# Reviewing a nanobody against an Asl1-like glycosyl hydrolase

A loop tryptophan, flanked by asparagine and glutamine, stood out in a site that also offered acidic, basic and hydrophobic patches. The target was an Asl1-like glycosyl hydrolase catalytic domain-containing protein from Patellogastropoda, and the binder was a 119-residue nanobody. Every complex was modelled and every outcome predicted, with nothing measured.

Target sequence: MLRYVVLLLMTTSLHITLAKSSKKGVGICSSAFKCGDTWKFDGVAWWYDWRFDQGERKWAKCKGAARPGYIPMIFDGASANRATIPRDAKTVLGFNEPNWQNQANMTPRQAARVWRIVERKAGNRRLVSPAVGGCDVVPKRCFDWLGAFFRACRGCRVDFVAFHGYSCNANTIMSAIQQVHQRFNRKIWLTEFGCRHMPNEGATINFMKIILPKLERSPYVGGYAWFCHRQDANHGRTLPHTSLMYSNRPALNRVGRFYNNFAK

Starting nanobody: EVKLVESGGGLVQPGGSLRLSCAASGFTVDGYIIGWYRQTPGKQRDLVADIDFEGYAYYGDSVKGRFTISRDNTKNTVYLQMNSLKPEDTAVYYCARLERKGPVFSLYWGQGTQVTVSS

Numbering is sequential along each chain and follows no antibody scheme. Residues belong to the binder unless marked as the target's.

## 1. Position 100

Changing R to G at position 100 sharply lowered predicted affinity. This CDR3 arginine had formed salt bridges with target E97 and E192, and the variant had no reliable pose. Lost charge pairing and a floppier loop were both plausible causes.

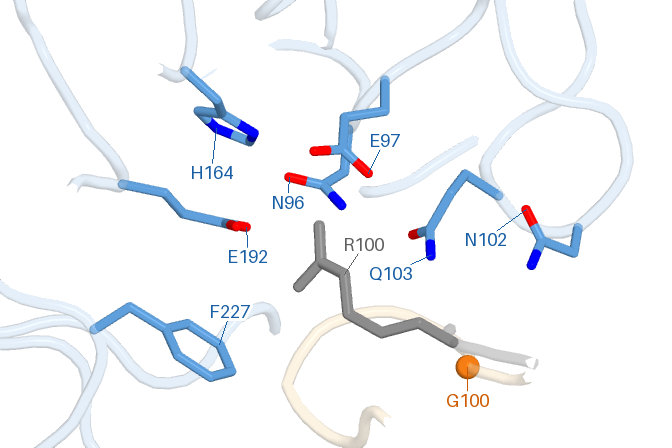
R to G at position 100 near target E97 and E192, with the old side chain gray, the new residue orange and the target blue. In every panel, a dashed line is a polar contact in that particular model; the text counts only contacts that most of the models share.

## 2. Positions 100 and 103

With R to Y at position 100 and P to M at position 103, predicted affinity fell far below the start. No convincing complex emerged. Tyrosine could not supply arginine's charge, while methionine replaced a rigid ring that had rested against target C29 and W50.

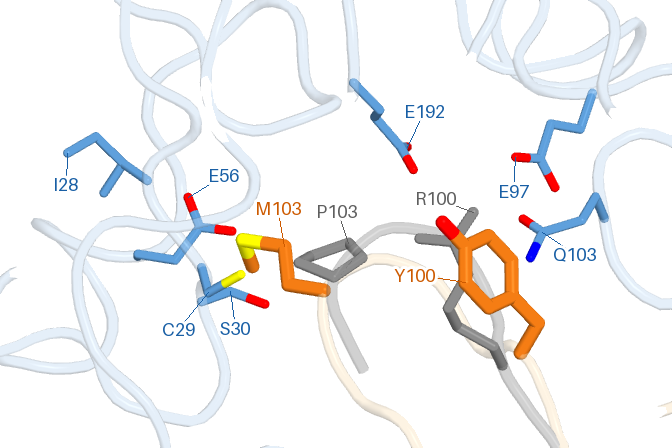
R to Y at position 100 and P to M at position 103, overlaid on the earlier pose near target C29, E97 and E192.

## 3. Positions 32, 53, 104 and 105

This design combined Y to F at position 32, F to M at position 53, V to T at position 104 and F to Y at position 105, and predicted affinity rose greatly. In CDR1, F32 lay against target Q101 and N102 without the former hydrogen bond. In CDR2, M53 kept target W100, left target V137 and V138, and gained a backbone hydrogen bond to target R141.

T104 stayed peripheral, while Y105 added target L239 to a patch comprising target F227, N234, H235 and T238. No single change could be credited, and all were carried forward.

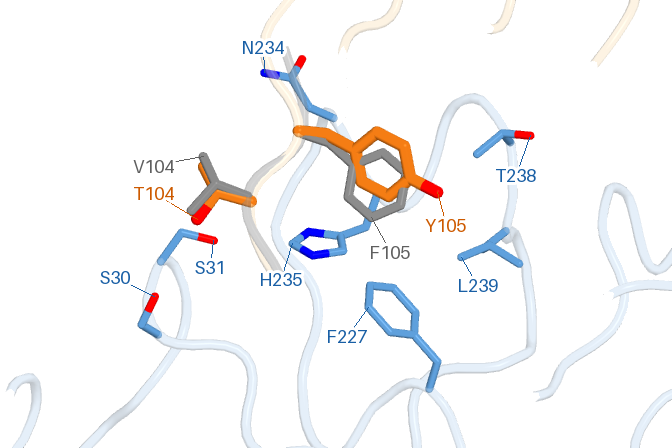
F to Y at position 105 and V to T at position 104, near target S30, F227 and L239.

## 4. Positions 31 and 103

After G to Q at position 31 and P to M at position 103, predicted affinity dropped steeply from the best design so far. The binder could not be placed with confidence. G31 had only grazed the target, whereas P103 had contacted target C29, W50 and H235. The proline may have shaped CDR3, though it was never changed alone.

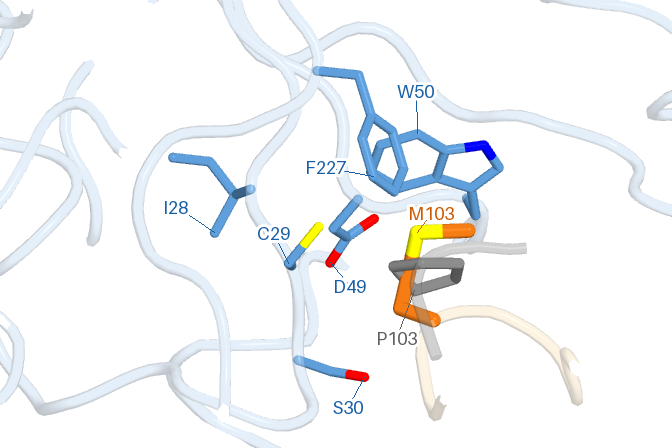
P to M at position 103 beside target C29 and W50.

## 5. Positions 52 and 53

D to T at position 52 and M to F at position 53 left predicted affinity about level and were not kept. Threonine gave up a salt bridge with target R196, while phenylalanine preserved contact with target W100. That bridge was perhaps dispensable, or its loss was offset.

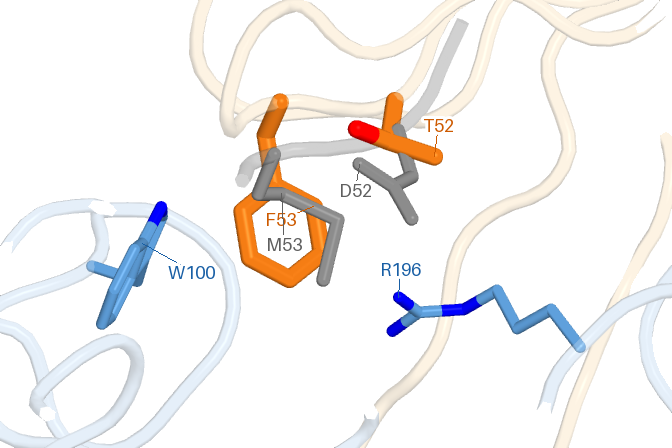
M to F at position 53 and D to T at position 52, with target W100 and R196.

## 6. Positions 33 and 105

Pairing I to T at position 33 with Y to F at position 105 brought a large fall in predicted affinity. The smaller, polar T33 lost isoleucine's packing against target R196 and T238, and F105 no longer reached target L239. The hydrogen bond from D50 to target H197 also vanished, suggesting a wider loosening.

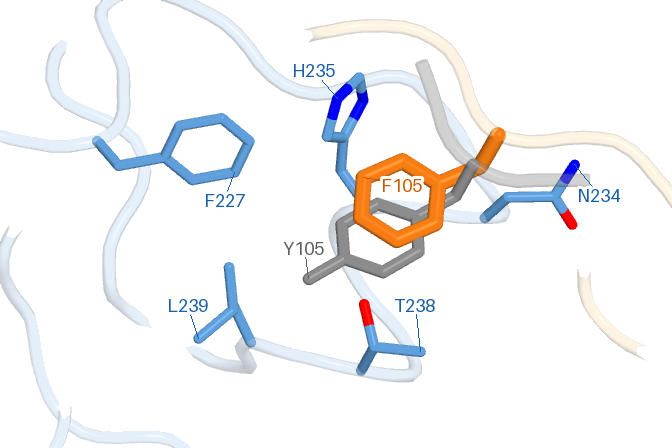
Y to F at position 105 among target F227, H235 and L239.

## 7. Position 31

G to K at position 31 raised predicted affinity, giving a new best design so far. Lysine lay against target Q101, and the pose shifted. Framework residues Y37 and L47 met target R237 and H197, respectively, while D50 replaced D52 as the salt-bridge partner of target R196 and I33 lost its packing. The gain may have reflected this whole rearrangement.

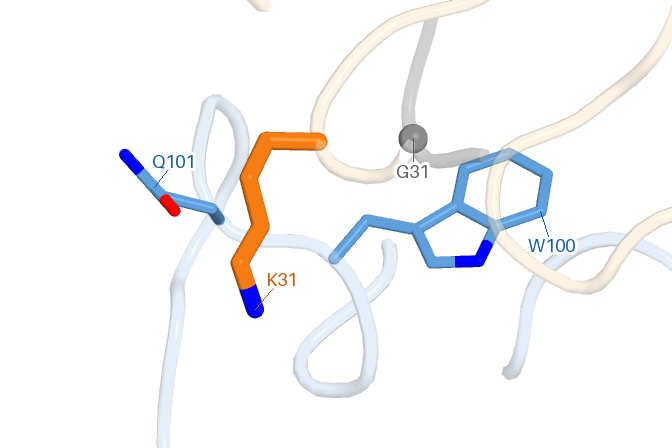
G to K at position 31 beside target W100 and Q101.

## 8. Positions 31, 53, 100 and 105

The changes were K to Q at position 31, M to F at position 53, R to K at position 100 and Y to F at position 105. Predicted affinity fell heavily. Packing at 31, 53 and 105 survived, but K100 paired with target E192 instead of E97, and D52 lost a salt bridge to target R141. Altered charge pairing was a possible cause.

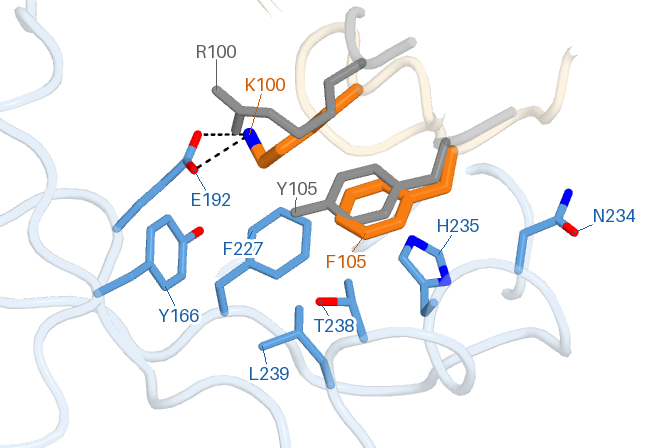
Y to F at position 105 and R to K at position 100, near target E192 and F227.

## 9. Positions 52 and 99

With D to E at position 52 and E to R at position 99, predicted affinity rose, and both were carried forward. The longer E52 retained the salt bridge to target R141. R99 added a hydrogen bond to target N102, as did the backbone of K31. Either the longer acid or the added polar contacts could have helped.

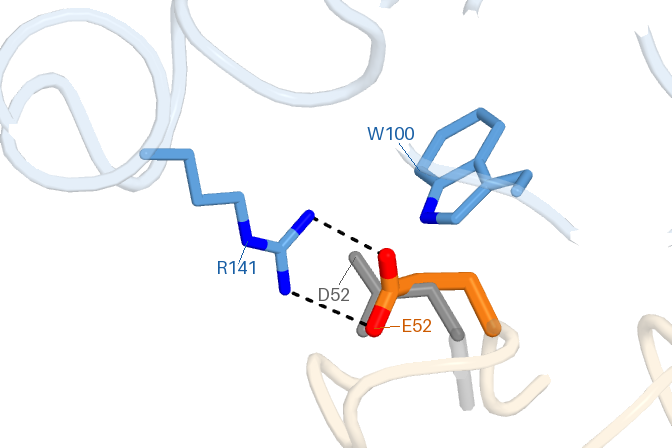
D to E at position 52 near target W100 and R141.

## 10. Position 54

Switching E to R at position 54 sent predicted affinity far below the best design so far. The CDR2 glutamate had packed against target R141 and formed a salt bridge with it. Arginine put like charges together there, probably turning attraction into repulsion.

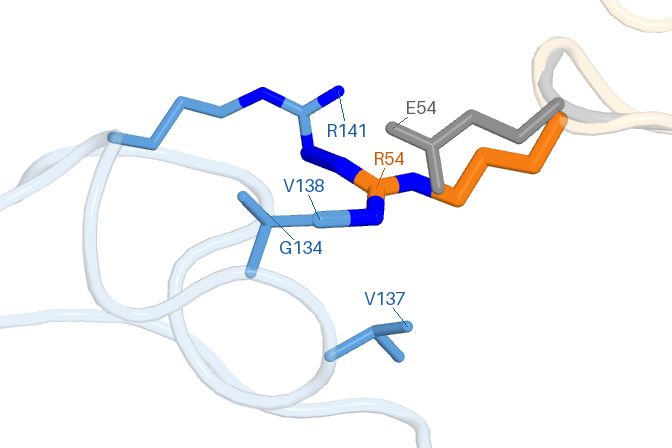
E to R at position 54 near target R141, with the old binder overlaid on the new pose.

## 11. Positions 32, 102, 105 and 107

Together, F to Q at position 32, G to Y at position 102, Y to T at position 105 and L to S at position 107 cut predicted affinity severely. No dependable pose remained. Small polar residues replaced the Y105 and L107 side chains that had covered target N234 and T238, and tyrosine may have crowded the spot where the G102 backbone bonded to target Q103.

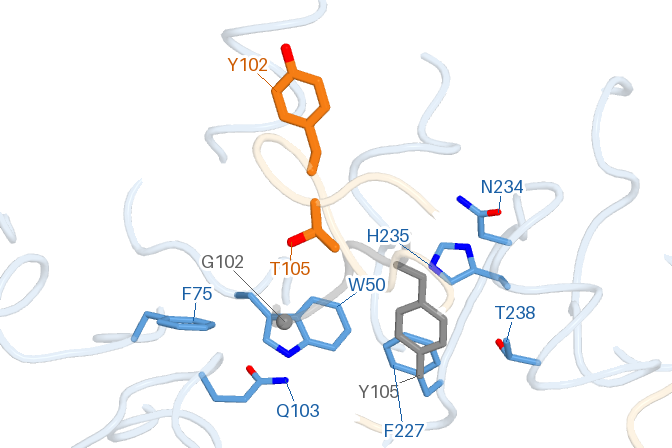
Y to T at position 105 and G to Y at position 102, overlaid on the earlier pose near target Q103 and F227.

## 12. Positions 50, 56, 101 and 106

This design carried D to Q at position 50, Y to F at position 56, K to Y at position 101 and S to H at position 106, and predicted affinity plunged. Q50 lost the bonds to target R196 and H197, F56 left target V137 and V138, and H106 stayed marginal. Y101 gained a hydrogen bond to target D76, apparently too little to offset the CDR2 losses.

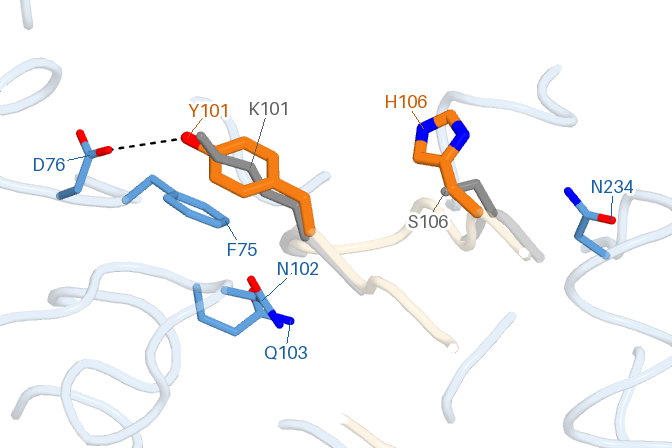
K to Y at position 101 and S to H at position 106, near target F75, D76 and N234.

## 13. Positions 52 and 105

E to T at position 52 with Y to D at position 105 lowered predicted affinity greatly. T52 lost the salt bridge to target R141. D105 hydrogen-bonded to target T238 but abandoned target F227 and L239, hydrophobic neighbours that probably suited a ring better than a short acid.

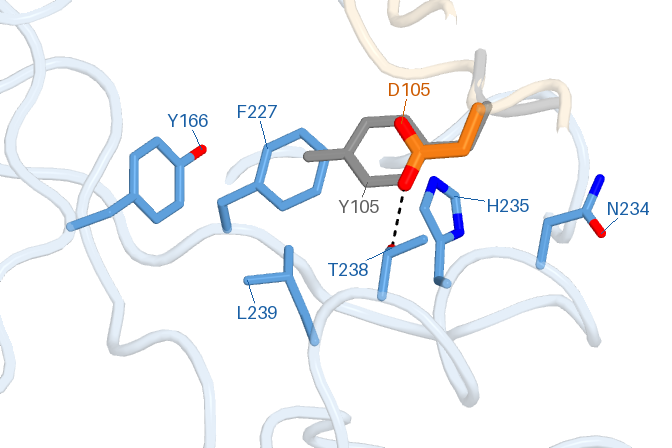
Y to D at position 105 among target F227, T238 and L239.

## 14. Positions 31, 53, 99 and 105

Following K to D at position 31, M to F at position 53, R to E at position 99 and Y to F at position 105, predicted affinity fell sharply. The phenylalanines kept most of the earlier packing, but the charge reversals removed hydrogen bonds to target Q101 and N102. D31 paired with target R141 instead, possibly displacing E52, which lost that bridge.

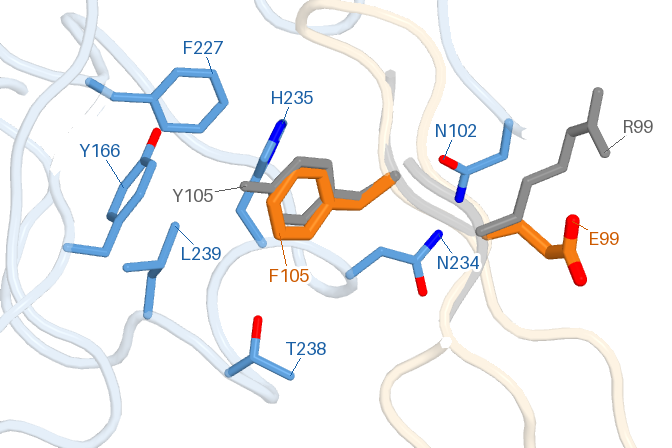
Y to F at position 105 and R to E at position 99, near target N102 and F227.

## 15. Positions 54 and 98

Combining E to R at position 54 with L to F at position 98 caused a steep fall in predicted affinity. R54 touched target V137 but lacked the salt bridge to target R141. F98 lost leucine's contact with target T238, perhaps because the ring fitted poorly.

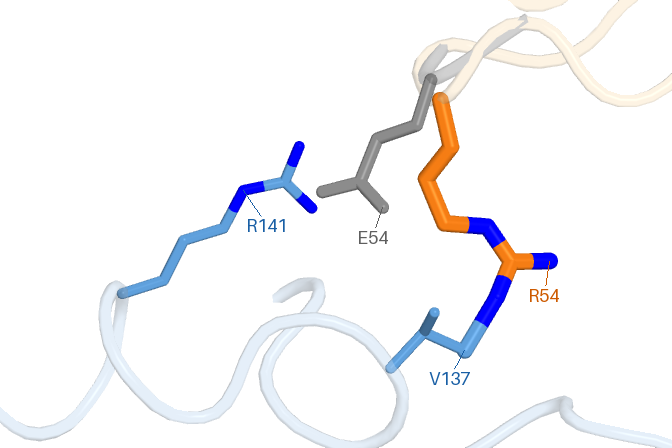
E to R at position 54 near target V137 and R141, with the old binder overlaid on the new pose.

## 16. Position 50

On changing D to W at position 50, predicted affinity dropped a long way. Tryptophan lay against target R196 and T238 but sacrificed the salt bridge to target R196 and the hydrogen bond to target H197. Bulk seemed a poor substitute for those polar contacts.

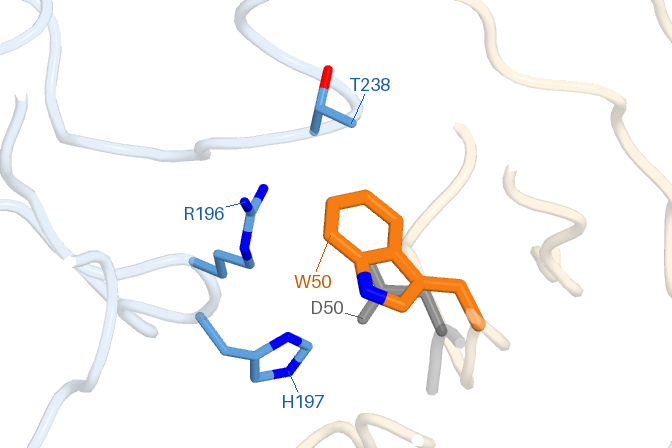
D to W at position 50 beside target R196, H197 and T238.

## 17. Position 105

Y to F at position 105, made alone, left predicted affinity essentially unchanged, and tyrosine was retained. Phenylalanine kept the same packing and the backbone hydrogen bond to target N234. The hydroxyl thus appeared unnecessary, pointing to the accompanying changes in designs 6, 8 and 14.

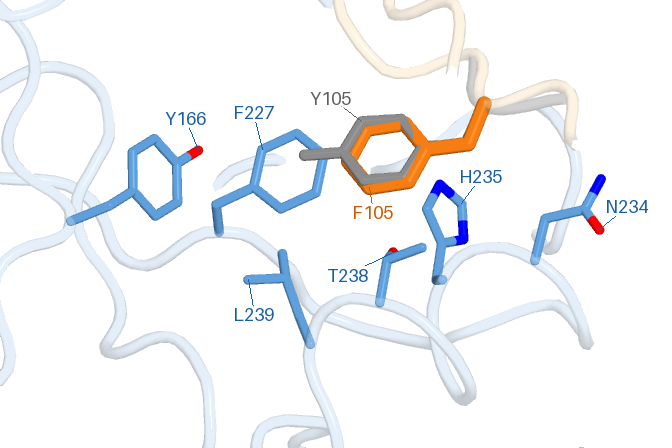
Y to F at position 105 among target F227, N234 and L239.

## What the predictions favored

Design 9 was the best overall, with predicted affinity far above the start. It had acquired K31, F32, E52, M53, R99, T104 and Y105, and its interface was modelled with confidence.

Final nanobody: EVKLVESGGGLVQPGGSLRLSCAASGFTVDKFIIGWYRQTPGKQRDLVADIEMEGYAYYGDSVKGRFTISRDNTKNTVYLQMNSLKPEDTAVYYCARLRRKGPTYSLYWGQGTQVTVSS

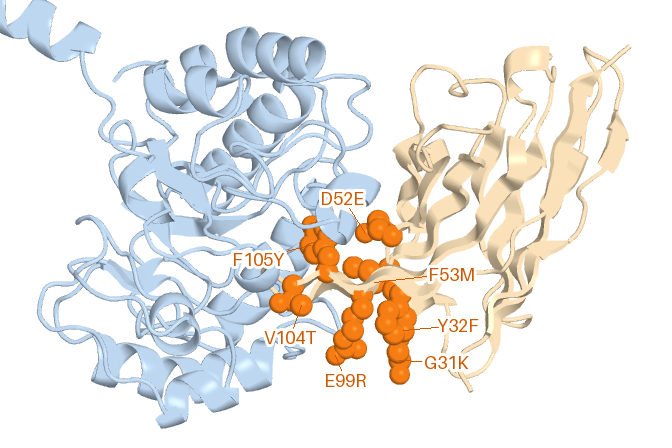
The final complex, with the target pale blue, the binder pale orange and side chains that differ from the start as orange spheres.

In CDR3, the predictions favored arginine at 100 facing target E97 and E192, and an aromatic ring, tyrosine or phenylalanine, at 105 against target F227 and L239. Support for G102, P103 and the leucines at 98 and 107 came only from combined changes.

In CDR2, they favored acids: D50 for target R196 and H197, and E52 and E54 for target R141. Methionine or phenylalanine at 53 covered target W100, while the long side chains of K31 and R99 donated hydrogen bonds to target Q101 and N102.

By these predictions, the changes to avoid were removing R100, making 54 positive and putting a bulky neutral residue at 50. Less certainly, they also argued against replacing P103, making 31 and 99 acidic, or shrinking 105 to a small polar side chain.